A tryptophan on one of the target's strands was the landmark of this site, with aliphatic side chains nearby and charged residues around them. Our target was Immunity protein 50 of a polymorphic toxin system from Dysgonomonas, and our starting point was a 68-residue minibinder.

The target: MNKYQGEDIGFSIKVWTDNTKSQLLDLDSVAEIIVYIYTDGCKKAMFSKTIKEGYIKLSKVSNTEYSAILDSSITSLLAPGALKIEINIAETEASIPDGKWNLIQRATFGVLKKSLIKIES

The starting binder: QKYRKLYPEITMRVRRRRPSGSVVTIIETDTYVLRYPVDENGKPDPSAQNENGQEARPIESTIEIIDQ

The predicted pose of the binder on its target:
């Protein structure tokens, strides 16, 4: 689907522990989940499982699913272009106070387009 | 301690109304599973993906029409 500046874009995250999609990670038990959503501009949206200054809190849907909204106030400020995501998970580790950061995934998963509807009037 | 490969699944959802001002709401949903980068031999290699590469293709796409 196309994605436009000024739209509300909801998203949710599940994490599989293998590539055959047989077992979901218990996201409620991890120490932290960090999500960055951005384009090549200087702005990025930052989401976290825990309460963190400057971050939008992810909402628990279930023990295996967390969600948030990339709302219009954010999508209006992102530059048009390749829409990128980074996901980091800190699993609980007794010897590491802030958890053990286990996964960094980066992907381009779309293009954020400039809205042309207002221009065409 | 051992690190393990994890496979995030991202679902994106957009709610739209038709331009004609109808009472119909369209919900479009794309689901993506991020793959761990691998080289040509199938070994993990974080440099194997182009960060500015092509859009990942969704593994599932749905359209739901809600008539109010």
């Amino acid at each position: 689907m196309n994605k436009y500046q000024g739209e509300d874009i909801g998203f949710s995250i599940k994490v599989w522990t293998d590539n055959t999609k047989s077992q979901l990670l218990d996201l409620d038990s991890v120490a932290e989940i960090i999500v960055y959503i951005y384009t090549d501009g200087c702005k990025k949206a930052m989401f976290s499982k825990t309460i963190k200054e400057g971050y939008i809190k992810l909402s628990k849907v279930s023990n295996t699913e967390y969600s948030a909204i990339l709302d219009s106030s954010i999508t209006s400020l992102l530059a048009p272009g390749a829409l990128k995501i980074e996901i980091n998970i800190a699993e609980t580790e007794a010897s590491i106070p802030d958890g053990k950061w286990n996964l960094i995934q980066r992907a381009t998963f779309g293009v954020l387009k400039k809205s042309l509807i207002k221009i065409e009037s | 301690q051992k690190y393990r490969k994890l496979y995030p699944e991202i679902t994106m959802r957009v709610r739209r109304r038709r331009p004609s001002g109808s009472v119909v709401t369209i919900i479009e949903t794309d689901t993506y599973v991020l793959r761990y980068p691998v080289d040509e031999n199938g070994k993990p290699d974080p440099s194997a993906q182009n960060e500015n590469g092509q859009e990942a293709r969704p593994i599932e796409s749905t359209i739901e029409i809600i008539d109010q």

Every structure and binding effect here came from a model's predictions, and none should be taken as an experimental finding.

At the outset, the binder's first strand paired with the target's backbone from G10 to W16, while its second strand and a loop reached the stretch around target R106 to F109. Each trial made replacements in the best binder so far, which we'll call the parent.

## Trial 1: A loop glutamine

We began with Q49L, which was predicted to be tolerated. Neither glutamine nor leucine kept steady contact with the target, so the added hydrophobic surface apparently had nothing to cover. The parent stayed.

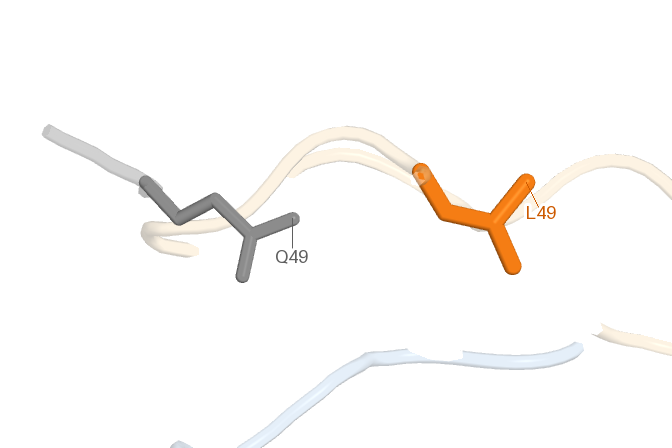
Q49L with no target residue close enough to draw; throughout the close-ups, old side chains are gray, new ones orange and target residues blue. The close-ups each come from a single predicted structure, whose polar contacts are dashed; the description keeps to bonds found in a majority of the models.

## Trial 2: Strand and loop

E9P+V14G+A56T ranked far lower, with no reliable pose. In the parent, E9 made backbone hydrogen bonds with target K14, V14 rested against target M1 and I9, and A56 paired with target T108. Proline and glycine both tend to disrupt strands, but this trial couldn't apportion the blame.

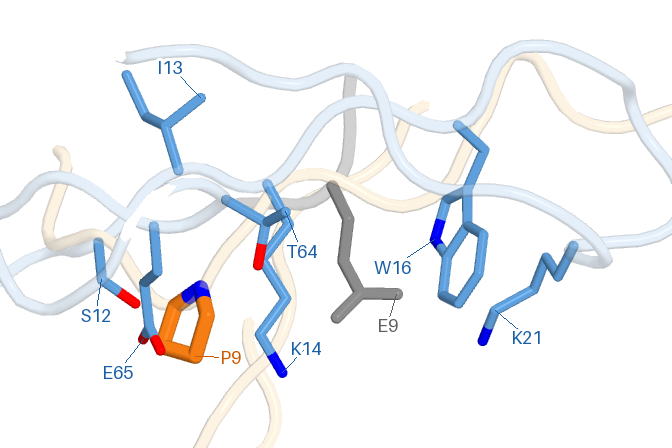
E9P, laid onto the earlier pose, near target K14, W16 and K21.

## Trial 3: A loop glutamate

With E55N, the modelled interaction was essentially unchanged. The glutamate had lain against target F109 and G110, whereas the shorter asparagine only grazed T108. Binder D30 gained a salt bridge to target K3, possibly offsetting the loss. We kept the parent.

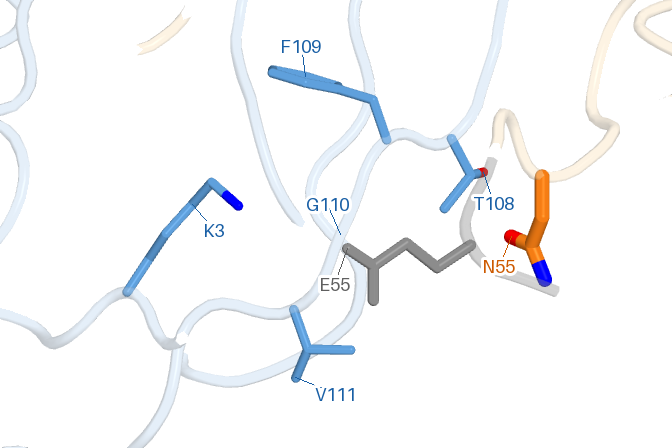
E55N beside target T108, F109 and G110.

## Trial 4: Position 51

E51Q ranked level with the parent and wasn't kept. Glutamine preserved the size but removed the charge, and both the packing and the salt bridge with target R106 disappeared. That ion pair seemed to contribute little, as is common where water competes for charges.

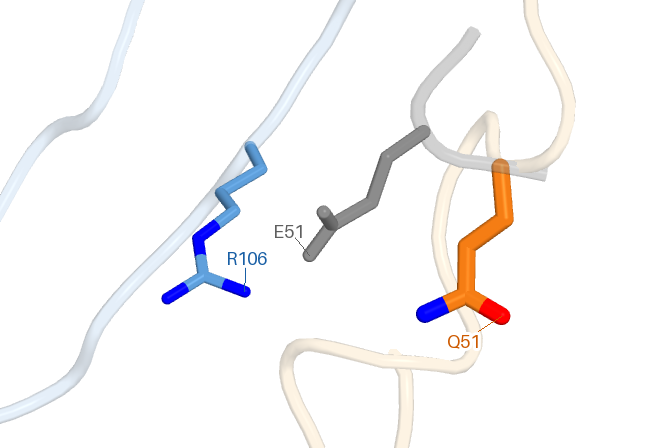
E51Q near target R106.

## Trial 5: Positions 9, 10 and 51

E9V+I10N+E51T was predicted to bind far more weakly, and its placement was uncertain. Binder I10 had nestled among target I13, I85 and I87, a poor environment for polar asparagine. However, valine also removed E9's side-chain hydrogen bond to target W16, and threonine removed the charge facing R106, so the cause remained open.

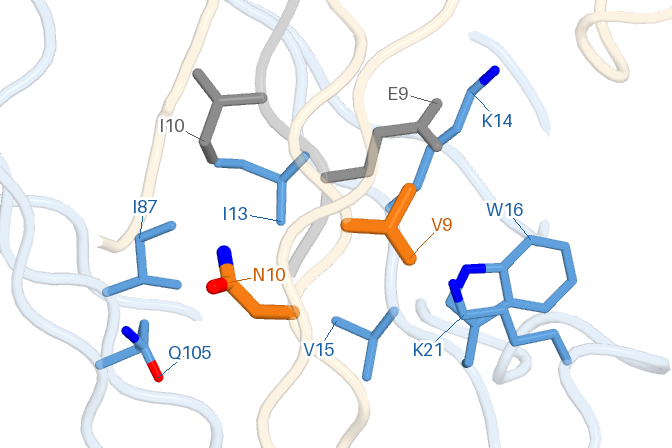
E9V and I10N with target I13, K14, W16 and I87.

## Trial 6: Position 51 again

E51V left predicted binding about where it was. Like glutamine, valine had no lasting target contact. Two quite different side chains had now given up the salt bridge to target R106 without evident cost. The parent remained.

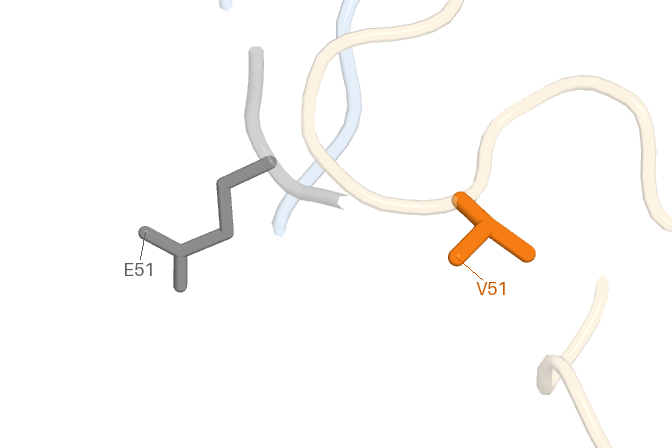
E51V, with the old binder laid onto the new pose and no target residue close enough to draw.

## Trial 7: A strand leucine

L6R was predicted to be severely damaging, and no convincing pose emerged. The leucine had packed against target V15, L25 and I89, while its backbone bonded to Q105. Arginine brought a long, charged side chain to that greasy patch, where shedding its water would probably be costly.

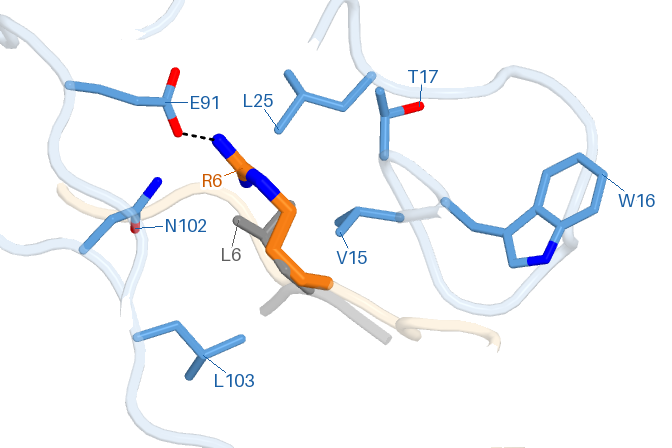
L6R among target V15, W16 and L25.

## Trial 8: Near the binder's N-terminus

Y3I made little difference to the ranking and wasn't carried forward. The tyrosine had leaned on target K100 and N102, and isoleucine held neither. Binder R4 gained packing against target E91, but the ring itself looked dispensable.

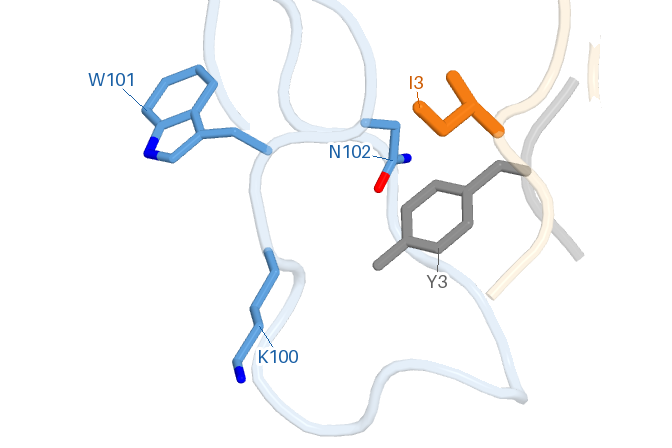
Y3I beside target K100, W101 and N102.

## Trial 9: Both strands

The modelled interaction got weaker with P8Q+I10Y+T29M, and the pose became unreliable. Binder P8 had touched target I87 and Q105, I10 had sat among the target's isoleucines, and T29 had merely brushed target M1. A polar glutamine or bulky tyrosine might have upset the hydrophobic fit, though neither was tested alone.

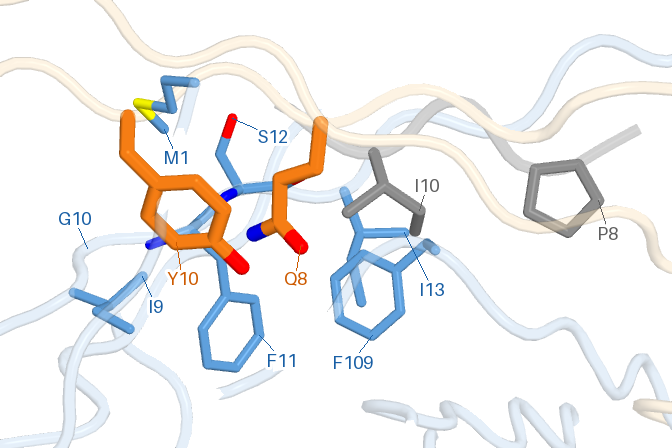
I10Y and P8Q, laid onto the earlier pose, with target F11, I13 and F109.

## Trial 10: Positions 6, 30 and 49

L6D+D30E+Q49R fell far lower in the ranking, without a dependable pose. Aspartate put a charge where leucine had met target V15, L25 and I89, a plausible problem given L6R. Lengthening D30 could also have disturbed its hydrogen bond to the backbone of target M1, while Q49 had no steady contact to lose.

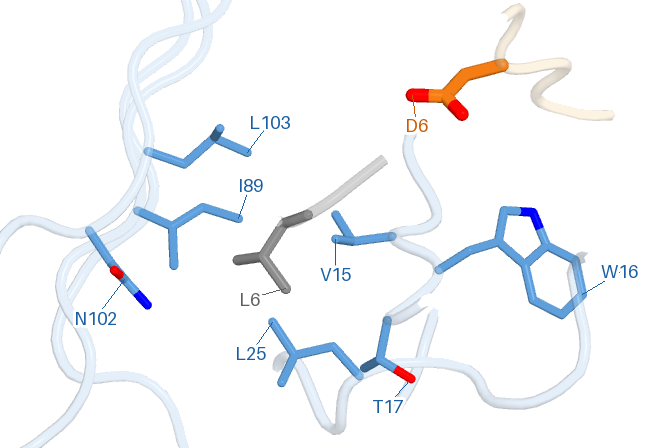
L6D, laid onto the earlier pose, near target V15, L25 and I89.

## Trial 11: Position 9

E9P alone was predicted to bind much more weakly, with no trustworthy placement. E9 had paired with target K14, packed against K14 and W16, and hydrogen-bonded to W16. Proline lacks both that side chain and the amide hydrogen used in strand pairing. This replacement could therefore have sufficed to explain trial 2.

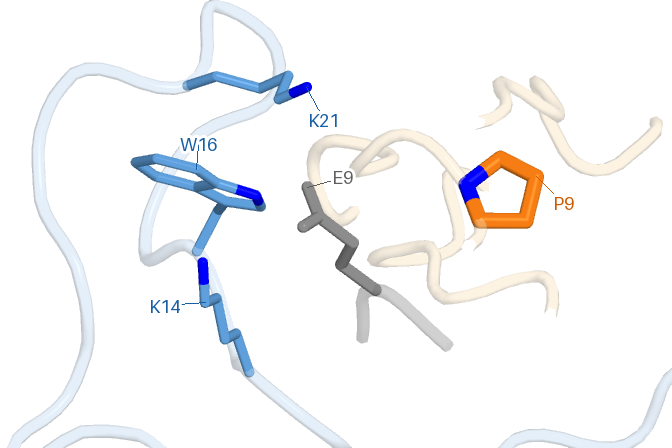
E9P, laid onto the earlier pose, beside target K14, W16 and K21.

## Trial 12: Positions 6, 10 and 55

For L6Q+I10V+E55R, the modelled interaction got far weaker and the pose was unresolved. Glutamine offered a polar group to the patch around target V15, suggesting that even uncharged polarity was unwelcome. But valine also trimmed the side chain facing target I85 and I87, and arginine reversed the charge beside F109.

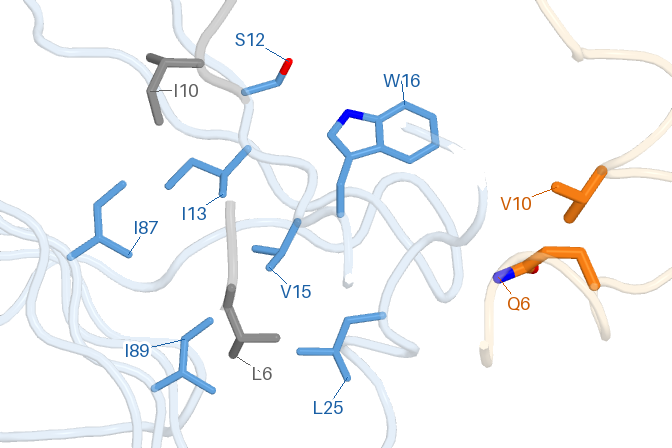
L6Q and I10V, laid onto the earlier pose, with target I13, V15, L25 and I87.

## Trial 13: A loop asparagine

N52D was predicted to be tolerated, with no gain to keep. Asparagine had only skimmed target K84. Aspartate might have attracted that lysine, but it formed no steady target contact.

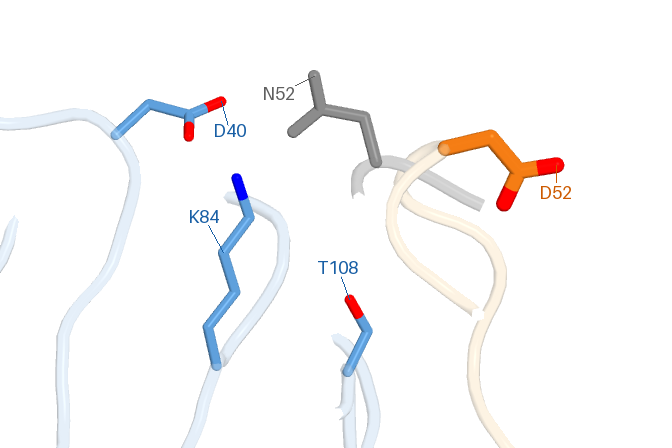
N52D near target D40, K84 and T108.

## Trial 14: Position 52 again

N52E also ranked alongside the parent, which stayed. Where asparagine had brushed target K84, the longer glutamate reached R106 and formed a salt bridge. So adding an ion pair with this arginine seemed to matter as little as removing one.

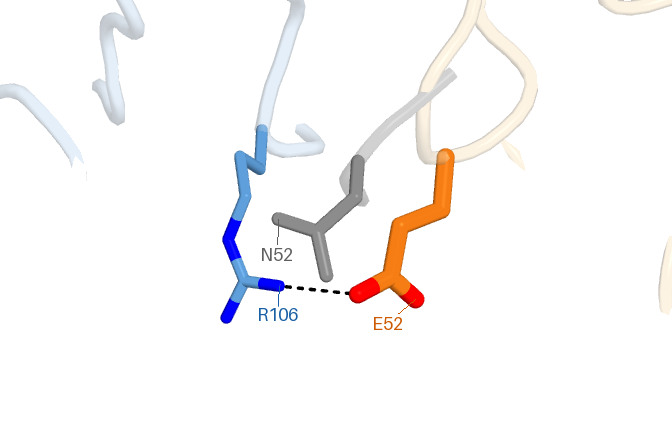
N52E and target R106, with the old binder laid onto the new pose.

## Trial 15: A second-strand tyrosine

Predicted binding held steady with Y36E, and we retained the parent. Tyrosine and glutamate each made only glancing contact with target Q105, presumably too little for ring or charge to matter.

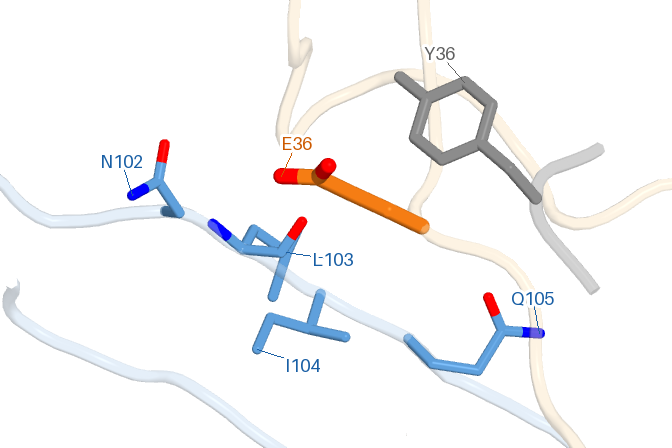
Y36E near target L103, I104 and Q105.

## Trial 16: Positions 6, 7 and 55

L6E+Y7A+E55I was predicted to be highly damaging and gave no credible pose. A charge again replaced the leucine facing target V15. Alanine also removed the ring that had covered target W16 through N19, and isoleucine altered the side chain beside F109. Either strand replacement could plausibly have been responsible.

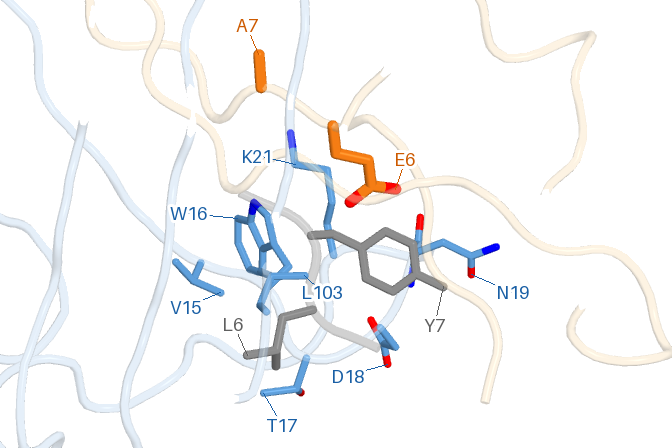
L6E and Y7A, laid onto the earlier pose, with target V15, W16, D18 and N19.

## Trial 17: A loop arginine

R57E ranked higher and became the parent. Neither side chain steadily touched the target, so direct contacts didn't explain the result. Elsewhere, binder Q49 gained packing on target Q105 and hydrogen bonds to the backbones of I104 and R106, while binder I10 lost target I13. Reversing the charge may have helped the loop settle.

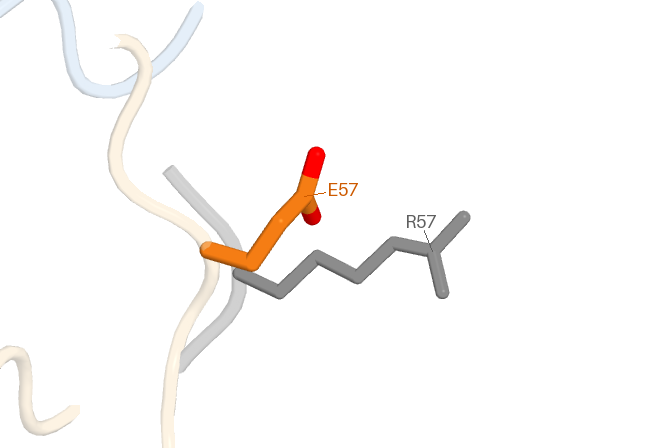
R57E, with no target residue close enough to draw.

## Trial 18: A second-strand leucine

L34V was predicted to bind much more tightly, and it joined R57E in the parent. Leucine had rested on target A107; valine met L103 and Q105 as the pose shifted. Binder V14 gained target E7 but lost M1, while binder I26 picked up M1 and binder R16 reached Y4. Valine is smaller and favors strands, so it may have let the binder seat itself better.

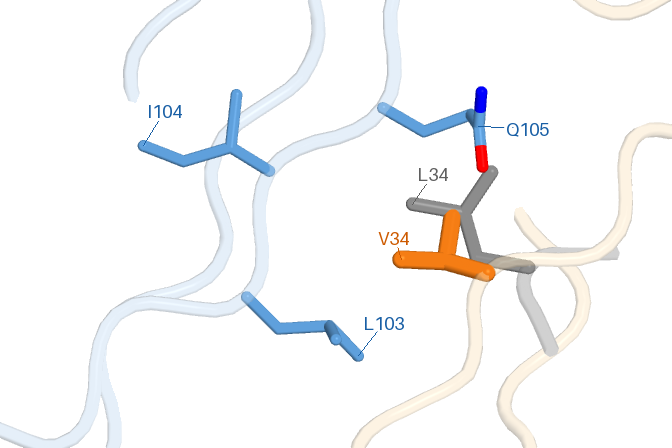
L34V with target L103, I104 and Q105, the old binder laid onto the new pose.

## Trial 19: Positions 8, 12 and 56

P8L+M12E+A56I was predicted to be advantageous, and all three replacements were kept. In the shifted parent, P8 had only grazed target K14 and V15; leucine now packed on I87. M12 had touched target K3 and I9, whereas glutamate formed a salt bridge with K3 and lay against M1 and F109.

Isoleucine at 56 kept alanine's backbone pairing with target R106, extended it to T108, and packed on Q105 and A107. Each change made chemical sense, but their individual contributions weren't separated.

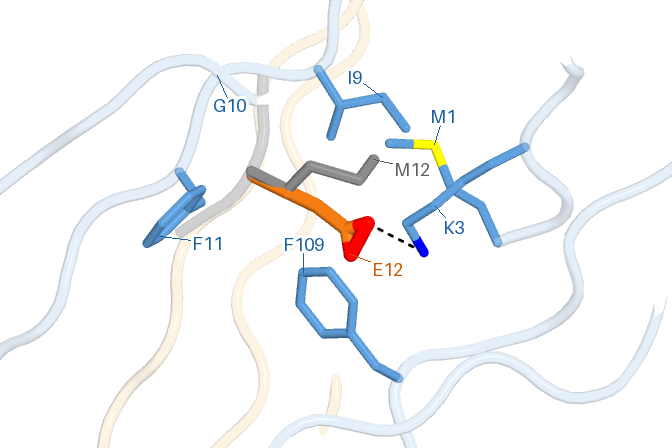
M12E among target M1, K3, I9 and F109.

## What the predictions favored

The best design carried P8L+M12E+L34V+A56I+R57E. It ranked far higher than the start, and its interface was predicted with confidence.

The final binder: QKYRKLYLEITERVRRRRPSGSVVTIIETDTYVVRYPVDENGKPDPSAQNENGQEIEPIESTIEIIDQ

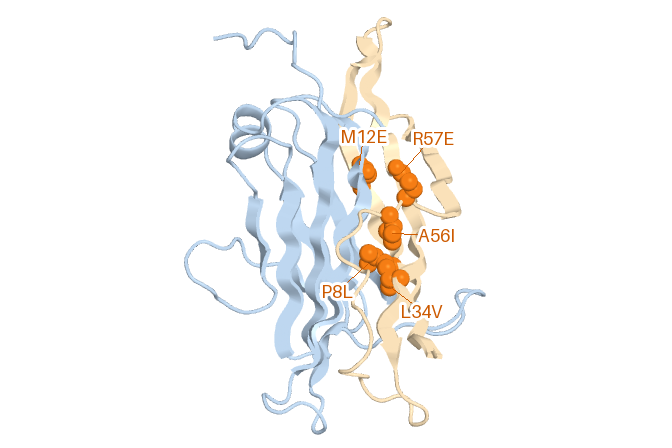
The final complex, with the target pale blue, the binder pale orange and side chains that differ from the start as orange spheres.

The predictions favored a first strand whose Y7, E9, T11 and R13 paired with the target's backbone from W16 to G10. Hydrophobic side chains accompanied it: binder L6 against target V15, L8 against I87, and I10 against I85, I87 and F109. Binder Y7 and E9 both packed on target W16. Proline at 9 and arginine at 6 were the clearest things to avoid; other polar residues at 6, and changes at 7 and 10, ranked lower only in combinations.

Beyond that strand, the strongest single gain came from a compact valine at 34, finally against target Q105, and glutamate was preferred to arginine at 57. Glutamate at 12 facing target K3 and isoleucine at 56 along target Q105 to T108 were favored together with L8. Salt bridges to target R106 from positions 51 or 52 earned little in the starting pose. Above all, the predictions favored intact strand pairing backed by well-fitted hydrophobic side chains.